This talk follows an antibody Fv, a paired VH and VL, against the minor tail protein from the Burkholderia cepacia complex, possibly just one domain of it. Every structure and every outcome here is a model's prediction, not a laboratory measurement. Residues are numbered straight along each chain as shown.

Target: MTLKTSGLDFKRFYNDSKFWHEDTYNDDVLLHVDGRVLSPDADPSGVKDNAVVEIRSGWVDNIPADVAGGADGMSLKNYFLHWQKQQSTATLVVECPREYLEAVIAAVTATGGKVQGSGQ

Starting design: VH: EVQLVESGGSVVQPGRALRLSCAASGIALYKMDIYWVRQAPGKGLEWLGYIYNDDGDTYYADSVKGRFTISRDNSKNTLYLQMNSLRIEDTAVYYCAKQPNSFRPGENTPPVWGQGTTVTVSS VL: QSVLTQPRSVSGSPGQSVTISCTGTSSDVGNLLFVSWYQQHPGKAPKFMIYDTSKRASGVPDRFSGSKSGNTASLIISGLQAEDEADYYCSSLTNDLTLVFGGGTQLTVL

Here is the predicted structure of the unmutated complex.
């Protein structure tokens, strides 16, 4: 199944150092950019922001432990989807008086958020 | 090391079916884009089709579209070429092969080519 | 039949260099994408020599090199040896994700 995205989002993904450590690599990557196969000689940063990028194939190995649920490898399509989902999520640290802690947790949960570090 | 080994070639009559196997070792098959190629006696190389990594999308040459099907069994780490309605011109040595495609340096499964399996279609 | 054109044959003496060309002749392969080169000795399976235009496959001596300019890819073999006598094929990926092969070039080492 082909996954389509914008050139802007693909470049943000490709250049996101949280997703790409020095030993993270991909294999068998085939991309269409505006309907043409991207040459292996091409610099992906030269893709226009408004281009349509299709991820036709690709596999990623040595995935950083904290970005894709602990998976060691997955398809480039699924890796992009994990990255994309993370772009819609914000993480913050809240400091509040103890008497309001339950109310703060309830408000976060009521809006679809998750609370971490609540073992206190 | 990555290896690909074809099997299942035989002598068959026109109109019959035959299934070829490509057993992979050294890497999980679902990580690879793999293709089938054939070489008729005294002729050059002809690409037959691809199977993509992960979800296993397939793409075929016009010469075999509708007659040949590529499939994969990940539990056996084996690729298949199902050949239906065989014709005399399908007589060839059949190979599976992988070549790497990547935009990042310092990686990749090396290119590999199987030893081949011979299919003869004759009356 | 092939949309990639190779010379039918080339020859050279031991120690010399030869170049085998591979030219795209249709719009589908005019840019030559993911060019590979294969060596085939008689009765043997083809062997990868070069992939991605210029990357040597494992175990291939550095006297084999590849390049591309415009719609023509080249396999360059320097320091020719007797064992280099073989058929050589090129391949290119099309924009429709099909793979096409050249017709092959017979290299003779004299």
């Amino acid at each position: 199944m082909t996954l389509k995205t914008s050139g802007l989002d693909f470049k943000r993904f490709y250049n996101d150092s949280k997703f790409w450590h020095e030993d993270t690599y991909n294999d068998d990557v085939l991309l269409h950019v505006d309907g043409r196969v991207l040459s292996p000689d091409a610099d992906p940063s030269g893709v226009k922001d408004n281009a349509v990028v299709e991820i036709r194939s690709g596999w990623v190995d040595n995935i950083p432990a904290d970005v894709a649920g602990g998976a060691d490898g997955m398809s480039l399509k699924n890796y992009f989807l994990h990255w994309q989902k993370q772009q819609s999520t914000a993480t913050l640290v809240v400091e509040c008086p103890r008497e309001y802690l339950e109310a703060v947790i309830a408000a976060v949960t009521a809006t679809g958020g998750k609370v971490q570090g609540s073992g206190q | 090391e990555v290896q690909l080994v074809e099997s299942g070639g035989s002598v068959v009559q026109p109109g019959r079916a035959l299934r070829l196997s490509c057993a992979a070792s050294g890497i999980a098959l679902y990580k690879m884009d793999i293709y089938w190629v054939r070489q008729a006696p005294g002729k050059g190389l002809e690409w037959l089709g691809y199977i993509y990594n992960d979800d296993g999308d397939t793409y075929y040459a016009d010469s075999v579209k509708g007659r040949f099907t590529i499939s994969r069994d990940n539990s056996k780490n084996t690729l298949y070429l199902q050949m239906n309605s065989l014709r005399i011109e399908d007589t060839a040595v059949y190979y599976c092969a992988k070549q790497p495609n990547s935009f990042r340096p310092g990686e990749n499964t090396p290119p590999v080519w199987g030893q081949g399996t011979t299919v003869t279609v004759s009356s | 039949q092939s949309v990639l054109t190779q010379p039918r044959s080339v020859s050279g003496s031991p120690g010399q260099s030869v170049t085998i060309s591979c030219t795209g002749t249709s719009s589908d392969v005019g840019n030559l994408l993911f060019v590979s080169w294969y060596q085939q000795h008689p009765g043997k399976a083809p062997k990868f020599m070069i992939y991605d235009t210029s990357k040597r496959a494992s175990g291939v001596p550095d006297r084999f090199s590849g390049s591309k300019s415009g719609n023509t890819a080249s396999l360059i073999i320097s320091g020719l040896q007797a064992e280099d006598e073989a058929d050589y094929y090129c391949s290119s990926l099309t924009n429709d994700l099909t793979l096409v092969f050249g017709g092959g070039t017979q290299l003779t080492v004299l």

Let's look at how the starting design sits. VH covers most of the modelled interface. In CDR-H1, Y30 and K31 rest on target W59, and K31 also forms a salt bridge with target D61. In CDR-H2, Y52 lies against target L30 and S57, while N53, D54 and D55 reach target G58, S75, M1 and K77. CDR-H3 runs along the strand around target N26 to L30, with F103 in a greasy patch that includes target V29, L31, L38 and P40. VL closes the other side: L33 and F34 cover target V37, S39, L30 and P40, and N95 and L97 sit near target H32, R36 and R56.

## Trial 1: VH N53->P

Our first mutation is in CDR-H2. The side chain of N53 hydrogen-bonds to the backbone of target G58 and rests against that residue. What happens when proline takes its place?

The mutant is a far poorer predicted binder, so the working design stays as it is. The model no longer settles on a reliable placement for the complex. A likely reason is that proline's side chain cannot form the hydrogen bond that asparagine makes.

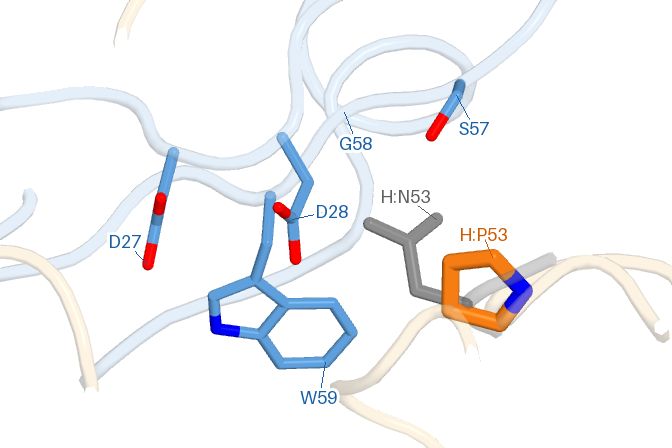
VH N53->P, with the old side chain in gray, the new one in orange and target residues, including S57, G58 and W59, in blue. Only one of the repeated predictions is pictured each time, with dashes for its possible hydrogen bonds; the description keeps to bonds found in a majority of the models.

## Trial 2: VH S102->A/P105->A

Both mutations are in CDR-H3. The side chain of S102 hydrogen-bonds to target N26, at both its backbone and its side chain. P105 has no lasting contact with the target.

The pair is a better predicted binder and becomes the working design. Yet A102 only grazes target D28 and V29, and A105 still touches nothing for long. Nearby, N53 gains a side-chain hydrogen bond to the backbone of target D28, while N101 and F103 each lose a backbone hydrogen bond. The contacts don't explain the gain, and we can't say which alanine matters.

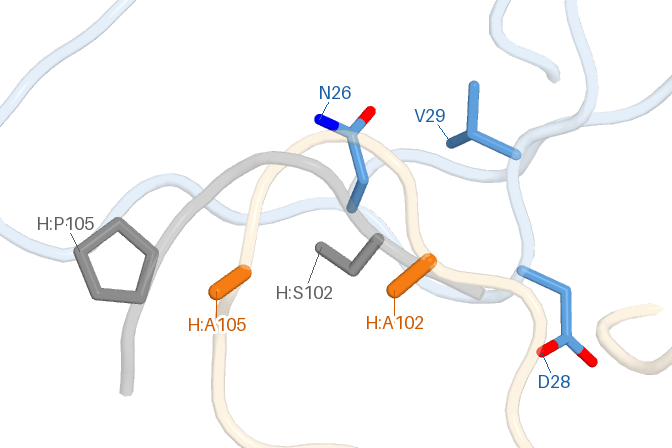
VH S102->A/P105->A, shown with target N26, D28 and V29.

## Trial 3: VH K31->Y

Now to CDR-H1. K31 lies against target W59 and pairs its positive charge with target D61. Tyrosine could offer W59 an aromatic ring, but it carries no positive charge.

This one turns out a far poorer predicted binder, and the working design is unchanged. Again the model finds no dependable placement. The likely cost is the lost salt bridge with D61.

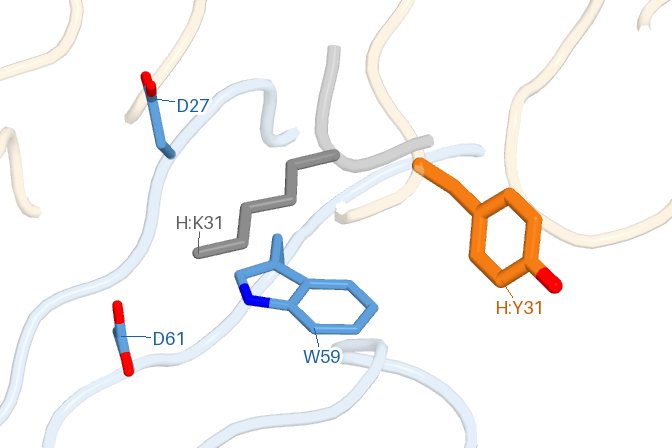
VH K31->Y, shown with target D27, W59 and D61.

## Trial 4: VH D33->N/P100->S/N101->H

Three mutations arrive together, one in CDR-H1 and two in CDR-H3. D33 hydrogen-bonds to target S57 and, through its own backbone, to target D28, whose negative charge lies close to its own. P100 just brushes D28. N101 runs along target D28, V29 and L30, with hydrogen bonds through its backbone.

Together they make a better predicted binder, and all three are carried forward. N33 keeps the earlier hydrogen bonds and adds one from its side chain to the backbone of D28. S100 stays at the edge of target D27 and D28, and H101 holds much the same ground as N101. K98 now also forms a salt bridge with D27. Easing the repulsion between D33 and D28 is a plausible reason, though the trial can't separate the three.

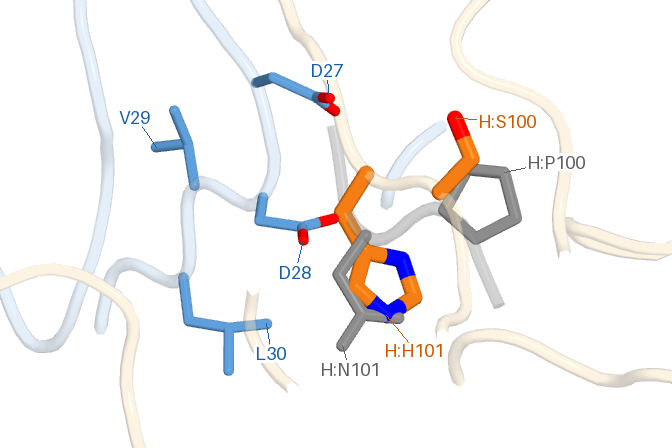
VH P100->S and N101->H from this trial, shown with target D27, D28, V29 and L30.

## Trial 5: VH S100->L, VL L93->I

Next, one mutation in each chain. In CDR-H3, S100 skims target D27 and D28. In CDR-L3 of VL, L93 rests on target L30.

The result is a far poorer predicted binder, and the working design holds. L100 does press against D28, but I93 loses its hold on the target. Its VL neighbours N95 and L97 also let go of target R36 and H32. Perhaps a greasy leucine suits the charged D28 badly, but the VL change may be just as much to blame.

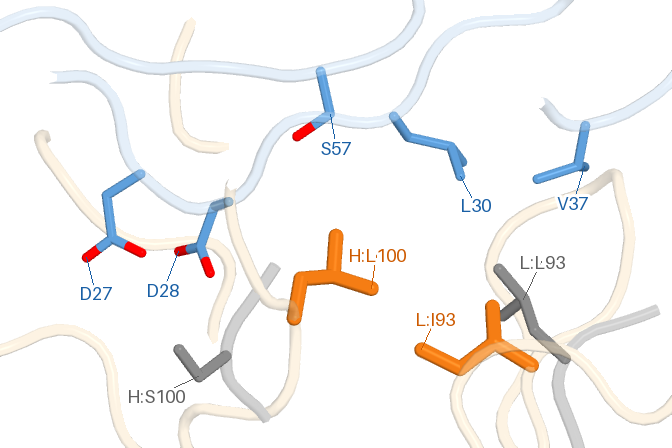
VH S100->L and VL L93->I, shown with target residues including D27, D28, L30 and V37.

## Trial 6: VH G106->F, VL L33->F

Here both chains receive a phenylalanine. G106, in CDR-H3, only skirts target Y25. L33, in CDR-L1, covers target V37 and S39.

The double mutant is a poorer predicted binder, so neither change is kept. F106 now lies on Y25, and F33 still covers V37 and S39. But VH F103 shifts, touching target Y14 and N26 while leaving L38 and P40. The added bulk may be what disturbs F103, though from which position we can't tell.

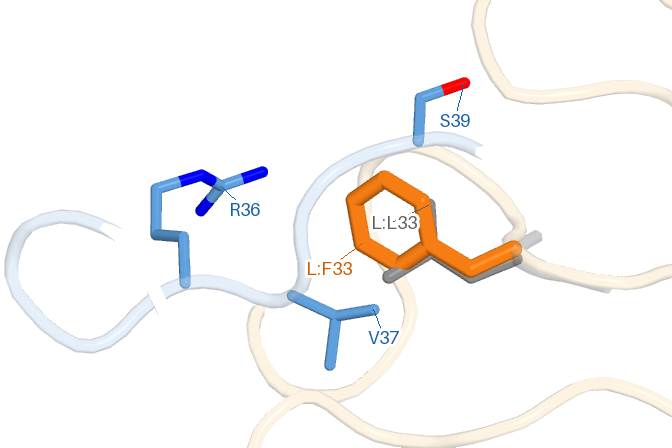
VL L33->F, shown with target R36, V37 and S39.

## Trial 7: VH Y30->E/A102->N, VL L33->W

Three mutations again. In CDR-H1, Y30 lies on target W59. In CDR-H3, A102 lightly meets target N26 and D27. In CDR-L1, L33 is back as leucine in the working design, covering target V37 and S39.

Combined, they give a far poorer predicted binder, and the working design stays. Oddly, the contacts look much the same: E30 still meets W59, N102 grazes a few more residues, and W33 still covers V37 and S39. Those contacts don't explain so large a drop, nor does the trial show which mutation causes it.

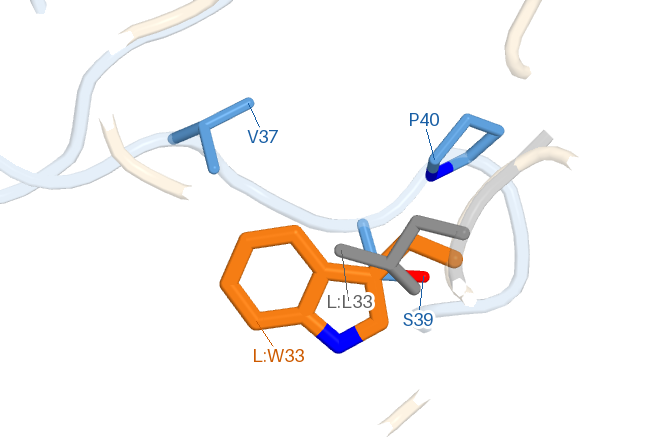
VL L33->W, with the old binder laid onto the new pose, shown with target V37, S39 and P40.

## Trial 8: VL L33->Y

This time VL position 33 changes alone. Leucine there still covers target V37 and S39, and tyrosine brings a larger ring with a polar hydroxyl.

On its own, tyrosine makes a poorer predicted binder, and L33 remains. Y33 touches target S39 and P40 but gives up V37. Losing that greasy contact is the likely reason.

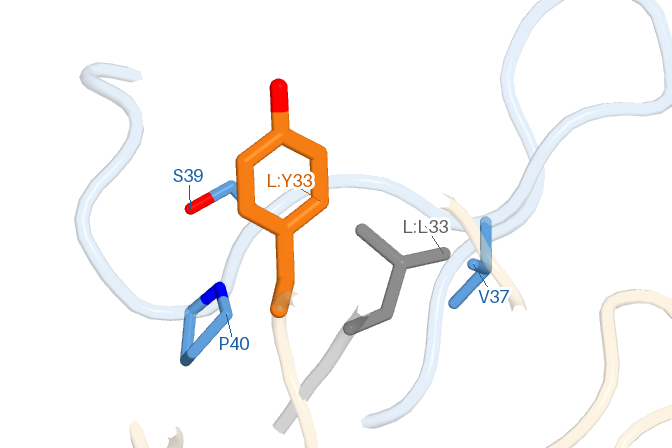
VL L33->Y, shown with target V37, S39 and P40.

## Trial 9: VH E107->P

We return to CDR-H3 for another single mutation. In the working design, E107 has no lasting contact with the target.

Proline here is a better predicted binder, and P107 joins the working design. It now rests against target Y25. Alongside it, the side chain of R104 gains hydrogen bonds to the backbones of target H21 and T24, and N53 regains its bond to the backbone of D28. The inference is that proline's nonpolar ring suits the aromatic Y25 better than a charged glutamate does.

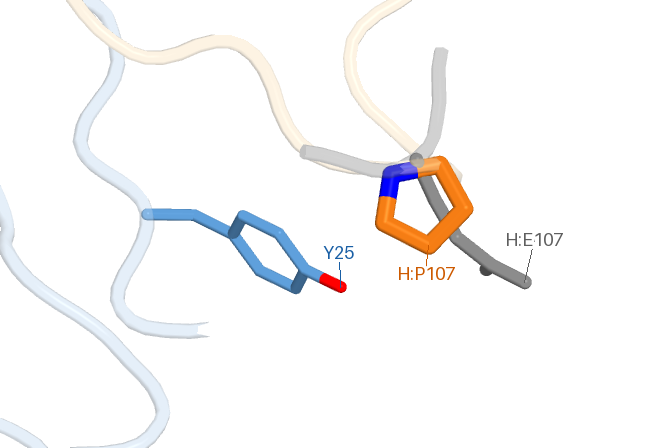
VH E107->P, shown with target Y25.

## Trial 10: VL G30->Y/D52->W

Two large aromatic residues enter VL. G30, in CDR-L1, does not hold on to the target. D52, in CDR-L2, sits against target P40.

The pair is a far poorer predicted binder, and the working design is kept. Y30 finds no lasting contact, while W52 still meets P40. Over in VH, N53 loses its hydrogen bond to the backbone of D28, and Y59 loses one to target R56. Added bulk may unsettle the fit, but we can't assign the damage to either residue.

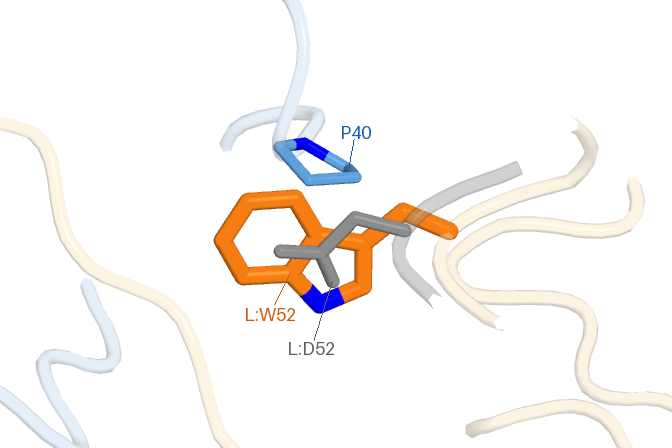
VL D52->W, shown with target P40.

## Trial 11: VH N33->H, VL F34->L

Both CDR1 loops change. The side chain of N33 hydrogen-bonds to target S57 and to the backbone of D28. F34 in VL covers target L30, V37 and P40.

Together these mutations yield a far poorer predicted binder, and the working design stands. H33 keeps its backbone bond to D28 but loses both side-chain bonds. L34 keeps only P40. Nearby, VH Y52 leaves L30 and N53 loses its bonds to D28 and G58, though D54 gains a salt bridge with target K77. The lost hydrogen bonds and the smaller greasy surface are both plausible causes.

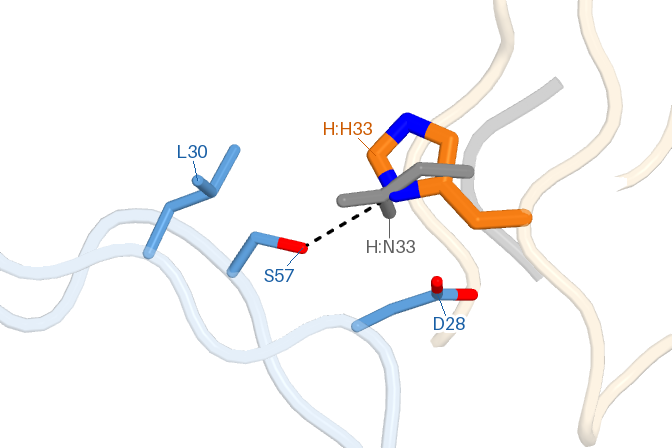
VH N33->H, shown with target D28, L30 and S57.

## Trial 12: VH Y52->F, VL T98->R

In CDR-H2, Y52 lies on target L30 and S57. In CDR-L3, T98 has no steady partner on the target.

This combination is a better predicted binder, and both mutations go forward. F52 covers the same two residues, and R98 still makes no lasting contact. Perhaps phenylalanine, without the polar hydroxyl, sits more comfortably beside L30. But the contacts barely differ, and either mutation could be responsible.

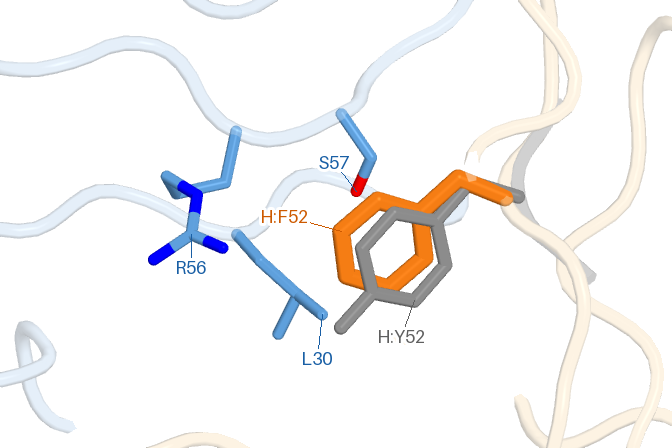
VH Y52->F, shown with target L30, R56 and S57.

## Trial 13: VH Y30->N, VL L33->Y

Tyrosine returns at VL position 33, now with a partner. VH Y30 lies on target W59, and VL L33 covers target V37 and S39.

The outcome is a predicted binder about as good as the working design, which therefore stays. N30 only brushes W59, as might be expected of a smaller side chain without a ring. Y33 keeps V37 and S39 and adds a hydrogen bond to target R36. These changes may offset each other.

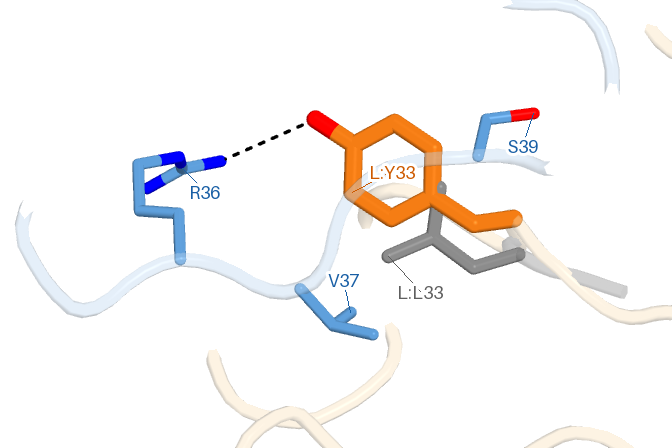
VL L33->Y in the trial with VH Y30->N, shown with target R36, V37 and S39.

## Trial 14: VH T109->S, VL L33->Y

The same VL mutation now meets a different partner. In CDR-H3, T109 rests on target D27, and L33 is again on V37 and S39.

Once more the result is level, about as good a predicted binder as before, and the working design is not replaced. S109 adds a hydrogen bond to D27, but Y33 keeps only V37, and H101 loses a backbone bond to D28. A balance of small gains and losses would fit.

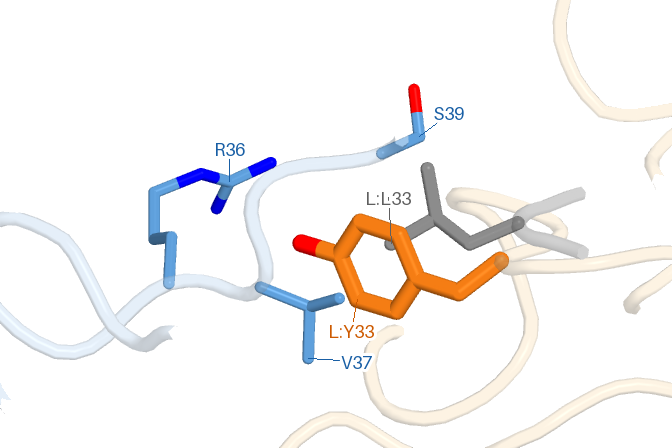
VL L33->Y in the trial with VH T109->S, shown with target R36, V37 and S39.

## Where the design ends up

The best design is the one that emerges from trial 12. It carries VH D33->N/Y52->F/P100->S/N101->H/S102->A/P105->A/E107->P and VL T98->R, and it is a far better predicted binder than the start.

Final design: VH: EVQLVESGGSVVQPGRALRLSCAASGIALYKMNIYWVRQAPGKGLEWLGYIFNDDGDTYYADSVKGRFTISRDNSKNTLYLQMNSLRIEDTAVYYCAKQSHAFRAGPNTPPVWGQGTTVTVSS VL: QSVLTQPRSVSGSPGQSVTISCTGTSSDVGNLLFVSWYQQHPGKAPKFMIYDTSKRASGVPDRFSGSKSGNTASLIISGLQAEDEADYYCSSLTNDLRLVFGGGTQLTVL

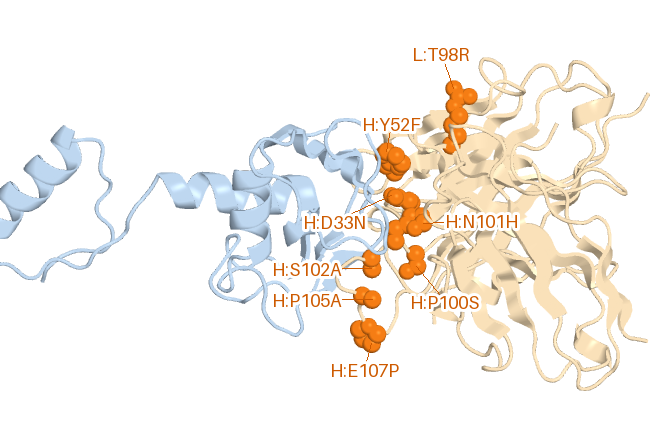
The whole final complex, with the target in pale blue, the binder in pale orange and the side chains that differ from the start as orange spheres.

## What this target wants from a binder

The predictions favor a VH that respects the target's acidic spots. Keep a positive charge at K31 for target D61, where tyrosine alone does great harm. K98, never varied, forms salt bridges with target D27 and D28. At position 33, favor asparagine, a neutral side chain that hydrogen-bonds to S57 and the backbone of D28. Aspartate and histidine both fare worse there, though always alongside other changes.

Keep N53 for its bond to the backbone of G58, and avoid proline there. Proline does belong at position 107, against target Y25, and that single mutation is clear evidence. A flat aromatic residue at 52 suits L30 and S57, with phenylalanine tentatively ahead of tyrosine. At 100 and 102, small side chains look favorable, but those results come from combinations.

On the VL side, the greasy patch around V37 and P40 favors leucine at 33. Tyrosine is poorer alone and merely level in company, while phenylalanine and tryptophan appear only in losing combinations. Keep F34 too, with the caution that its one replacement came with another mutation. F103 and R104 in VH, and N95 and L97 in VL, also carry much of the modelled interface, but they were never varied, so their importance is inferred from contacts alone.

Above all, be wary of adding bulk just to gain surface: in these predictions, larger side chains often keep their local contact while the design as a whole gets worse.